The target was the small ribosomal subunit protein bS6 from Clostridia.

Target sequence: MDKYEILYIIRCDVEDDRKNAIVEKFENLVGTLGGTVDTLDKWGLKKFAYEIGKQNEGYYVLMNVTCSKEAQAEIDRQMRNDETILRQMIIKK

Starting nanobody, numbered sequentially along the chain: QVQLVESGGGLVQVGGSLRLSCVVSGSISSIYDMGWYRQAPGKRREMVADIMFVGETDYAGSVKGRFTISRDNAKKTSYLQMNNVKPEDTGVYYCRLDGKDDYWGQGTQVTVSS

Modelled complex:
């Protein structure tokens, strides 16, 4: 079990209720994979310096998690395959 | 409590080079973007260069090809290499950190002389 910092960006054109469902989805995924969400911080809408996915802003969410290497790889895979996620960054701490 | 300290400003001859540094101190998240802005007298502050945590960069058109932004995440530092400087590059250069919140440095003066 290691600690990871995960920052992901949700498309700004997704409705607020769906944004909340996406946050809950990935929070629950950590638990399903045997991990723990140590902190979750919704940074909110932030403008990009340049376009990402034809968008000028996105909804930023930061999670600090404790999980296995295999769990973080699966979280990364599911985020990459989710059309509502513009970008994710995962850092082992 | 988060502080950004710029250094490396000063006088430089037209066509010359100068390197600016910005060191971040204090408690912040591990993931943040950094950038450099500048302001000439009587003008609005403008973006010069941005660098994302993962190393992707963006530049104002007026400096593209002459300036290079870089970062050292272990040292919590960003750098702006200014080459082939022009009189219009004169101004106060501000370091920006873009994490959960925005933070700005106090600025460092760059003066381009002939």
């Amino acid at each position: 079990m290691d600690k990871y910092e995960i920052l992901y960006i949700i498309r700004c054109d997704v409705e607020d209720d769906r944004k909340n469902a996406i946050v809950e989805k990935f929070e629950n995924l950590v638990g399903t994979l045997g991990g723990t969400v140590d902190t979750l911080d919704k940074w909110g809408l932030k403008k990009f310096a340049y376009e990402i996915g034809k968008q000028n802003e996105g909804y930023y969410v930061l999670m600090n998690v404790t999980c296995s290497k295999e769990a973080q790889a699966e979280i990364d895979r599911q985020m990459r395959n989710d059309e509502t996620i513009l970008r994710q960054m995962i850092i082992k701490k | 409590q988060v502080q950004l300290v710029e250094s490396g400003g000063g006088l430089v001859q037209v066509g010359g080079s100068l390197r600016l540094s910005c060191v971040v101190s204090g408690s912040i998240s591990s993931i943040y973007d950094m950038g450099w802005y500048r302001q000439a007298p009587g003008k609005r502050r403008e973006m010069v260069a941005d660098i994302m945590f993962v190393g992707e960069t963006d530049y104002a058109g007026s400096v593209k090809g002459r300036f290079t932004i870089s970062r050292d995440n272990a040292k919590k530092t960003s750098y702006l290499q200014m080459n082939n400087v022009k009189p219009e590059d004169t101004g106060v250069y501000y370091c920006r950190l873009d994490g959960k919140d925005d933070y700005w440095g106090q600025g460092t003066q760059v003066t381009v002389s002939s």

All structures and effects on binding described here were computed, and none was tested by experiment.

## Round 1: E56D, D58Y and D98L

The binder carrying E56D and D58Y in CDR2 and D98L in CDR3 was predicted to outperform the starting design. E56 had formed a hydrogen bond to target Y50 and a salt bridge with target R87, whereas the shorter D56 found no lasting partner. Y58, like the aspartate before it, lay against target Y50, and L98 exchanged a salt bridge with target K46 for packing against that lysine. Elsewhere, binder M47 gained contact with target A49.

An aromatic ring and a leucine plausibly suited the tyrosine ring and the lysine's hydrocarbon stem, although no single replacement could be credited. All three were carried forward as the current lead.

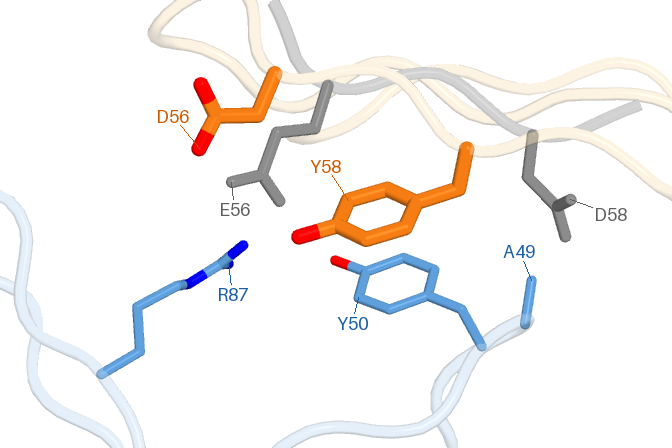
D58Y and E56D beside target A49, Y50 and R87, with old side chains in gray, new ones in orange and target residues in blue. Each close-up shows one of several predicted models, with close polar atoms joined by dashes; the text goes by what most predictions agree on, which may be fewer bonds.

## Round 2: M52F

The computed verdict on M52F, in CDR2, was a probable loss in affinity. The methionine had rested against target R87, while the phenylalanine variant could not be placed reliably. A rigid ring may have been too bulky for a space that accepted a flexible chain, and M52 stayed.

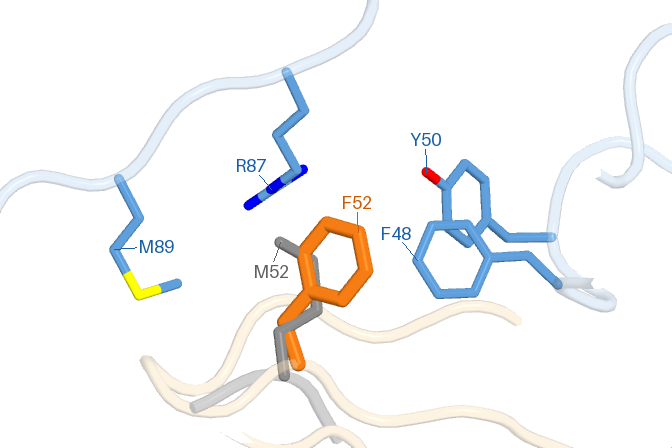
M52F among target F48, Y50, R87 and M89.

## Round 3: K100M

Given K100M in CDR3, binding was expected to be greatly diminished. The lysine had formed a salt bridge with target D41, lain against W43 and made a backbone hydrogen bond to K46. No dependable arrangement emerged for the variant. Methionine keeps a long side chain but lacks the charge, which suggested that the pairing with target D41 mattered. K100 was retained.

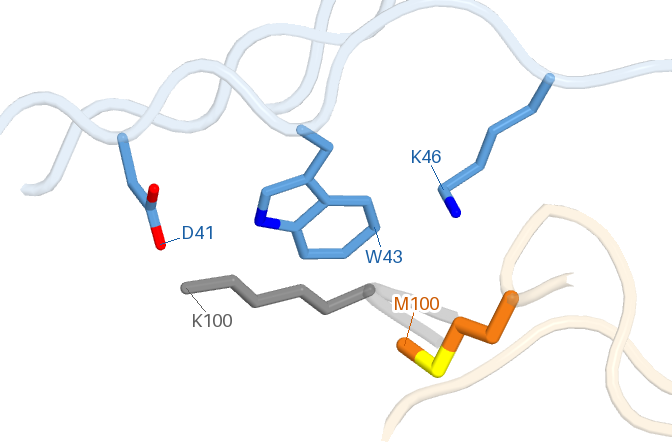
K100M laid onto the earlier design's pose, with target D41, W43 and K46.

## Round 4: D101N

With D101N in CDR3, the binder was predicted to underperform the current lead. D101 had only grazed target K46, and the variant's position on the target was uncertain, so the contacts explained little. The negative charge may have helped by attracting that lysine or by shaping its own loop. The replacement was dropped.

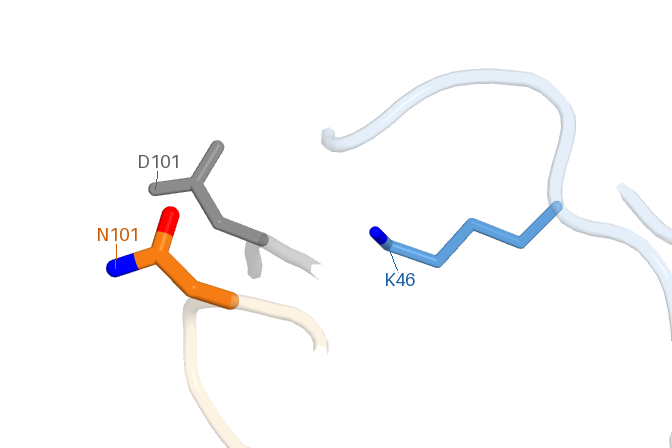
D101N next to target K46.

## Round 5: R96V

For R96V in CDR3, the prediction was that affinity probably did not change. The arginine had made only glancing contact with target K47 and A49, and the valine made none consistently, while binder D102 gained a salt bridge with target K46. Position 96 appeared peripheral, and the current lead kept its arginine.

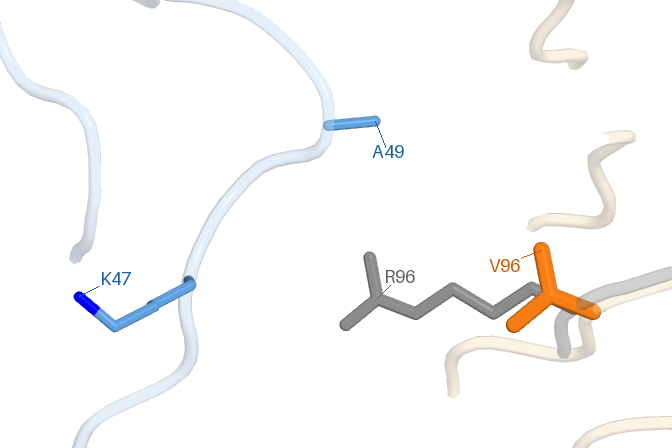
R96V near target K47 and A49.

## Round 6: I31L

Given I31L in CDR1, binding was expected to be greatly improved. Isoleucine had packed against target L7, M89 and I91; leucine kept these and also reached E5 and I6. Binder S30 gained a backbone hydrogen bond to target E5, and binder D33 a hydrogen bond to target Y60. Binder F53 exchanged contact with target I91 for L7, while binder S29 and V54 lost contact with target W43 and M89, respectively.

Leucine branches one carbon farther from the backbone than isoleucine, and this shape probably let CDR1 settle more closely onto the nonpolar face of the target's strands. The variant became the current lead.

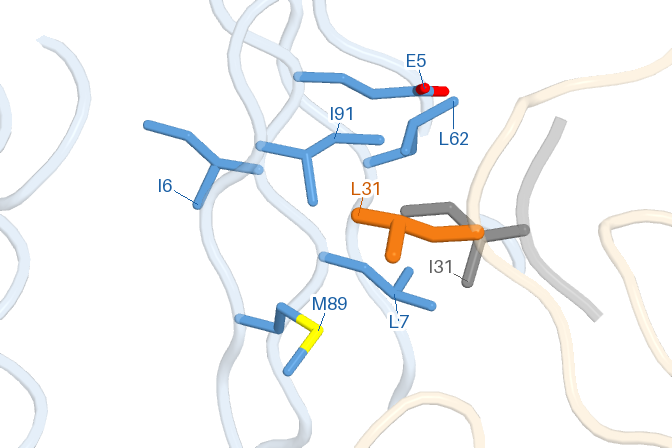
I31L with target E5, I6, L7, L62, M89 and I91.

## Round 7: M52I

The binder carrying M52I was predicted to bind more tightly than the current lead. Methionine had packed against target I52 and R87, whereas the new isoleucine only brushed those residues and target Y50. Binder D50 gained a hydrogen bond to target Y50, and binder L31 a backbone hydrogen bond to target E5, although binder S30 lost a hydrogen bond to that glutamate.

Because direct contact at position 52 became lighter, the benefit was probably indirect, perhaps through better seating of neighbouring residues. M52I was carried forward.

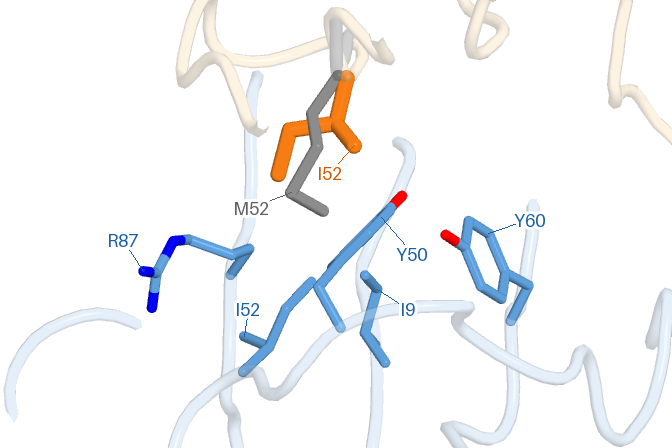
Binder M52I with target I9, Y50, I52, Y60 and R87.

## Round 8: S30G, I52N and G99N

Together, the binder replacements S30G, I52N and G99N, one in each CDR, were computed to bring a probable large loss in affinity. G30 kept the backbone hydrogen bond to target E5, and N52 replaced light contacts with a hydrogen bond to target Y50. N99 kept the backbone bond to target K46 and added packing against W43. Binder L31, however, lost its backbone bond to target E5.

These contacts did not account for so large a loss. A looser CDR1, a polar residue at 52 or the removal of glycine's backbone freedom at 99 could each have contributed. None of the replacements was kept.

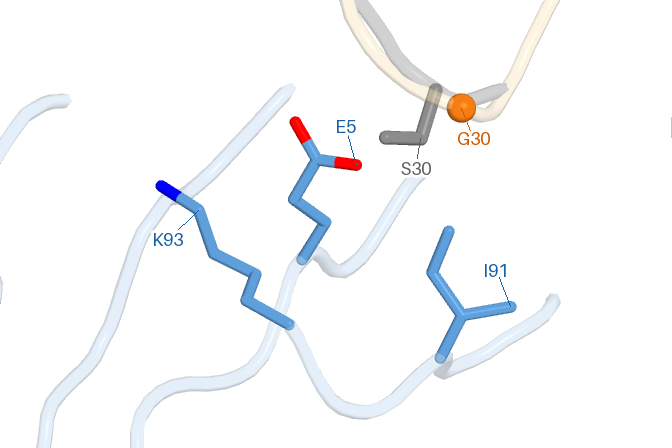
S30G beside target E5, I91 and K93.

## Round 9: D56E, Y58D and L98D

Given D56E, Y58D and L98D, which restored the starting residues at these sites, binding was expected to be diminished. In the current lead D56 had by now formed a salt bridge with target R87, and E56 preserved it. D58 still lay against target Y50, and D98 traded packing against target K46 for a salt bridge. Binder D50 lost its hydrogen bond to target Y50, and binder K100 its backbone bond to target K46.

The result agreed with round 1 and suggested that an added salt bridge need not repay the loss of nonpolar surface and nearby hydrogen bonds. The current lead stood.

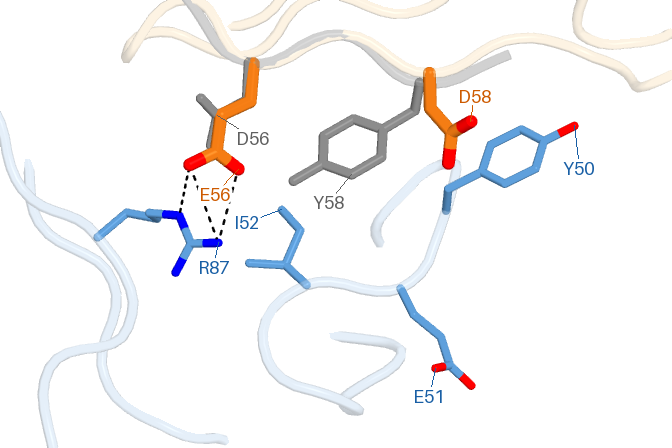
Y58D and D56E with target Y50, E51, I52 and R87.

## Round 10: F53G

With F53G in CDR2, the binder was predicted to fall far short of the current lead. The phenylalanine had contacted target L7, I9, Y60, R87, Q88 and M89, and without it the complex could not be modelled with confidence. Removing the ring probably left a broad, largely nonpolar patch uncovered, so F53 appeared to be an anchor. It was retained.

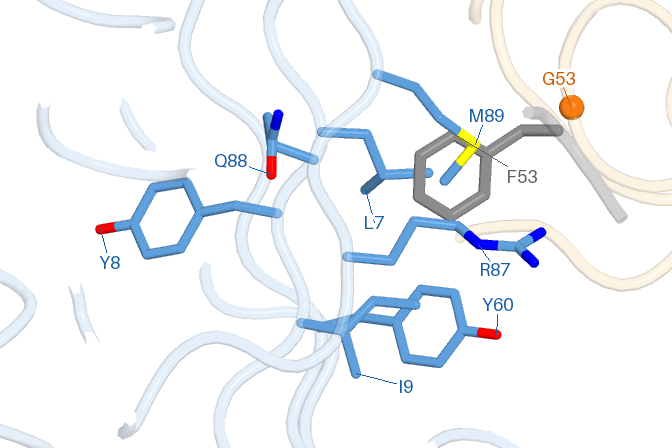
F53G with target L7, Y8, I9, Y60, R87, Q88 and M89.

## Round 11: S30Y

The prediction for S30Y in CDR1 was a probable steep drop in affinity. Serine had made a backbone hydrogen bond to target E5, whereas tyrosine leaned on target M89 and I91. Binder Y32 gained contacts with target E5, L7 and W43, but binder L31 lost its backbone bond to target E5 and its packing against E5 and I6. The large ring seemed to rearrange the loop at the leucine's expense, and S30 stayed.

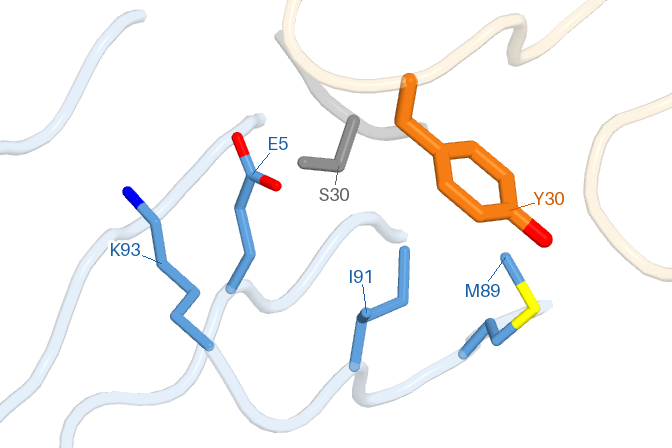
S30Y near target E5, M89, I91 and K93.

## Round 12: D33I

Given D33I in CDR1, much weaker binding was expected. Aspartate had both packed against target Y60 and hydrogen-bonded to it, while isoleucine could only pack. Binder S29 and S30 gained hydrogen bonds to target E5, but binder L31 lost its backbone bond there, and binder M47 and D50 each lost an interaction with target Y50. The polar link to target Y60 may therefore have helped align the wider interface. D33 was kept.

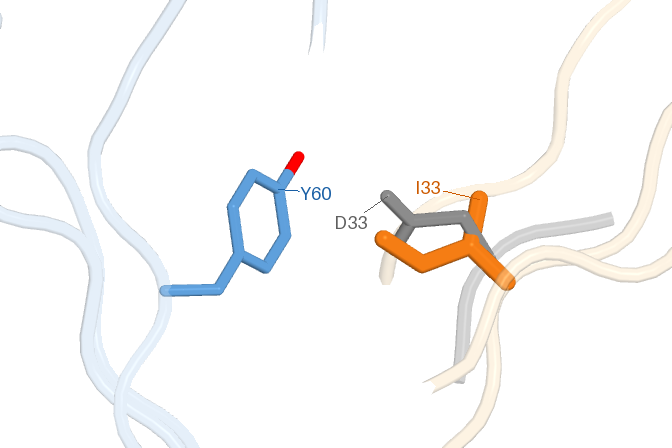
D33I beside target Y60.

## Round 13: L31E

The binder carrying L31E was predicted to underperform the current lead by a wide margin. Leucine had packed against target E5, I6, L7, M89 and I91, and the glutamate variant had no well-defined placement. Burying a carboxylate among nonpolar residues, next to the like charge of target E5, was probably costly. The replacement was discarded.

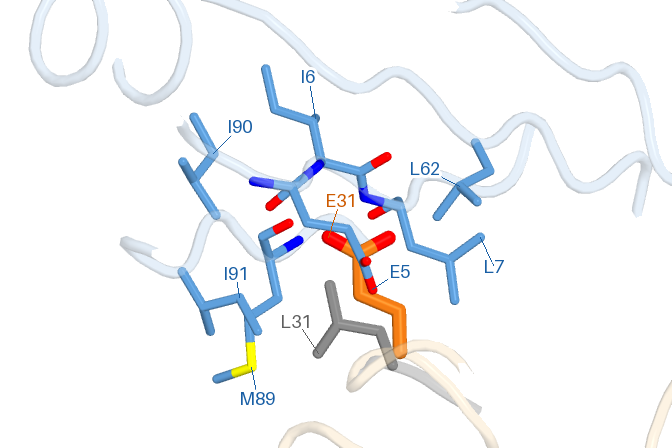
L31E laid onto the earlier design's pose, with target E5, I6, L7, L62, M89, I90 and I91.

## Round 14: Y58F

The computed reading of Y58F in CDR2 was that it probably made no real difference to affinity. Phenylalanine preserved the packing against target Y50 and added contact with target I52. The hydroxyl thus appeared dispensable, with either ring able to serve. The current lead kept Y58.

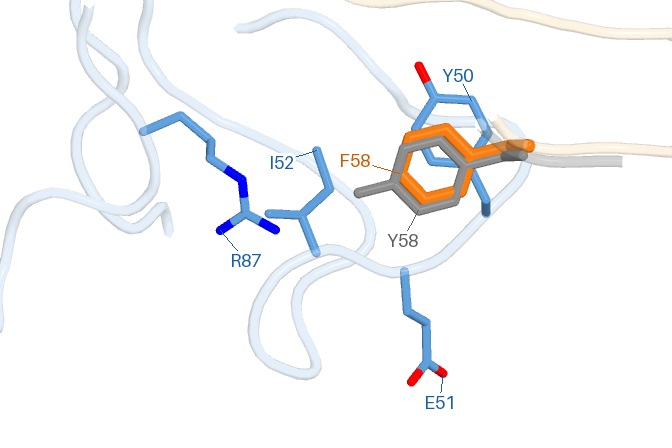
Y58F with target Y50, E51, I52 and R87.

## Round 15: I52V

Given I52V in the binder, binding was expected to weaken. Isoleucine had lightly touched target Y50, I52 and R87, whereas valine packed against Y50 alone, and binder D50 lost its hydrogen bond to that tyrosine. Since valine branches like isoleucine but is a carbon shorter, the site seemed sensitive to size as well as shape. Isoleucine remained.

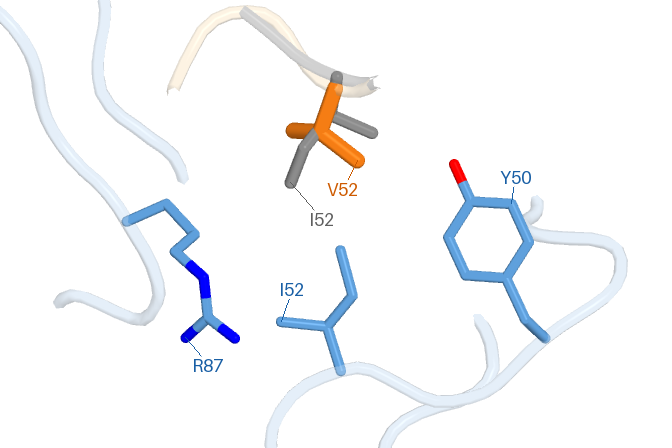
Binder I52V with target Y50, I52 and R87.

## Round 16: S29T, D56N and D101S

With S29T, D56N and D101S, the binder was predicted to bind far less well than the current lead. Binder S29 had only skimmed target E5, W43 and L62, and binder D101 had skimmed target K46, while D56 had formed the salt bridge with target R87. The variant yielded no trustworthy structure of the complex. Removing two negative charges near basic target residues was a plausible cause, but the individual effects could not be separated. All three were set aside.

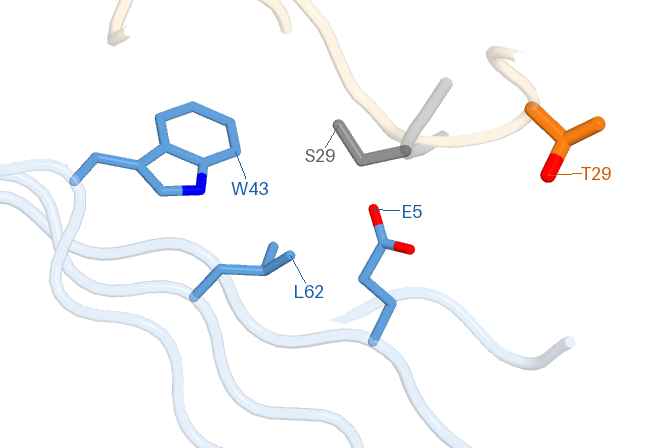
S29T laid onto the earlier design's pose, with target E5, W43 and L62.

## Round 17: D50N, F53W and D101N

For D50N, F53W and D101N together, the prediction pointed to a probable large loss in affinity. Binder D50 had hydrogen-bonded to target Y50, F53 had covered the patch around target L7, I9 and M89, and D101 had lain just within reach of target K46. The variant's binding mode was unresolved. D101N had already been unfavourable alone, and the larger indole or the amide at 50 may have added to the cost. The current lead was unchanged.

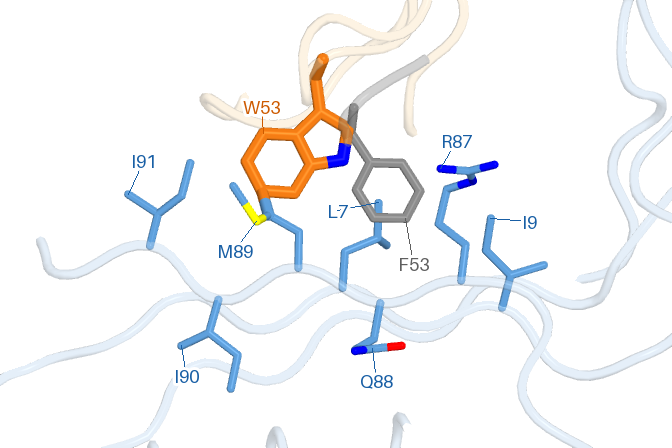
F53W among target L7, I9, R87, Q88, M89, I90 and I91.

## Round 18: Y32F, I52G and F53L

Given Y32F, I52G and F53L in the binder, binding was expected to be sharply diminished. Y32 had made marginal contact with target L7, and binder I52 was also lightly engaged, in contrast to the extensively packed F53. The new contacts could not be assigned reliably. Shrinking two adjacent CDR2 side chains may have undermined their fit, though no one replacement could be blamed. None was adopted.

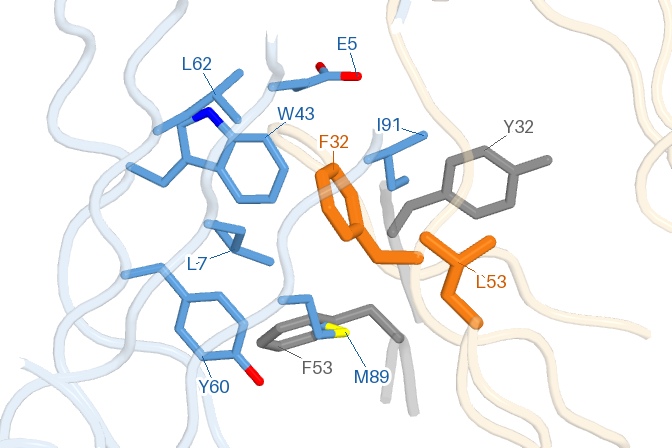
F53L and Y32F with target E5, L7, W43, Y60, L62, M89 and I91.

## Round 19: D56E

The binder carrying D56E alone was predicted to match the current lead. Glutamate kept the salt bridge with target R87 and added packing against it, so either acid appeared adequate. This implied that the loss in round 9 came mainly from position 58, position 98 or both. D56 was retained.

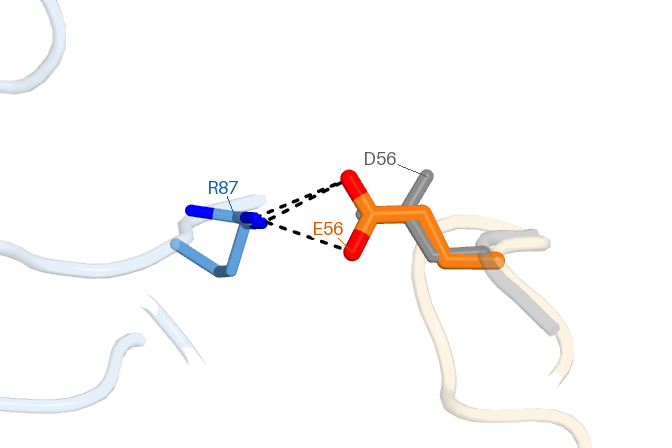
D56E next to target R87.

## The resulting design and the target's preferences

The best design overall was the one reached in round 7, which carried I31L, M52I, E56D, D58Y and D98L. Its interface was modelled with confidence, and it was predicted to bind far better than the starting nanobody.

Final sequence: QVQLVESGGGLVQVGGSLRLSCVVSGSISSLYDMGWYRQAPGKRREMVADIIFVGDTYYAGSVKGRFTISRDNAKKTSYLQMNNVKPEDTGVYYCRLLGKDDYWGQGTQVTVSS

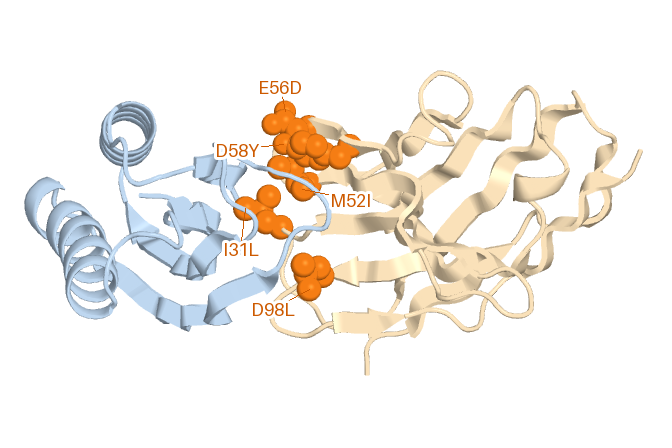
The whole final complex, with the target in pale blue, the binder in pale orange and the side chains that differ from the start as orange spheres.

The predictions favoured a binder that covered the nonpolar face of the target's strands with two well-fitted side chains: leucine at 31, against target L7, M89 and I91, and phenylalanine at 53, spanning target L7, I9, Y60 and R87 to M89. Around these, they favoured a small serine at 30, compatible with backbone hydrogen bonds from CDR1 to target E5, and an aspartate at 33 that could bond to target Y60.

Target Y50 was best enclosed by the binder's framework M47, a hydrogen-bonding D50 and either tyrosine or phenylalanine at 58, with isoleucine the preferred residue at binder position 52. The favoured charges were either acid at 56 for target R87, lysine at 100 for target D41 and W43, and aspartate at 101 near target K46. That lysine also met binder L98 and the backbone of G99 and K100, although positions 50, 98 and 99 were never varied alone.

The predictions argued against a negative charge at 31, a bulky ring at 30 or 52, a shorter side chain at 52, loss of the hydrogen bond at 33 or the ring at 53, and removal of the charge at 100 or 101.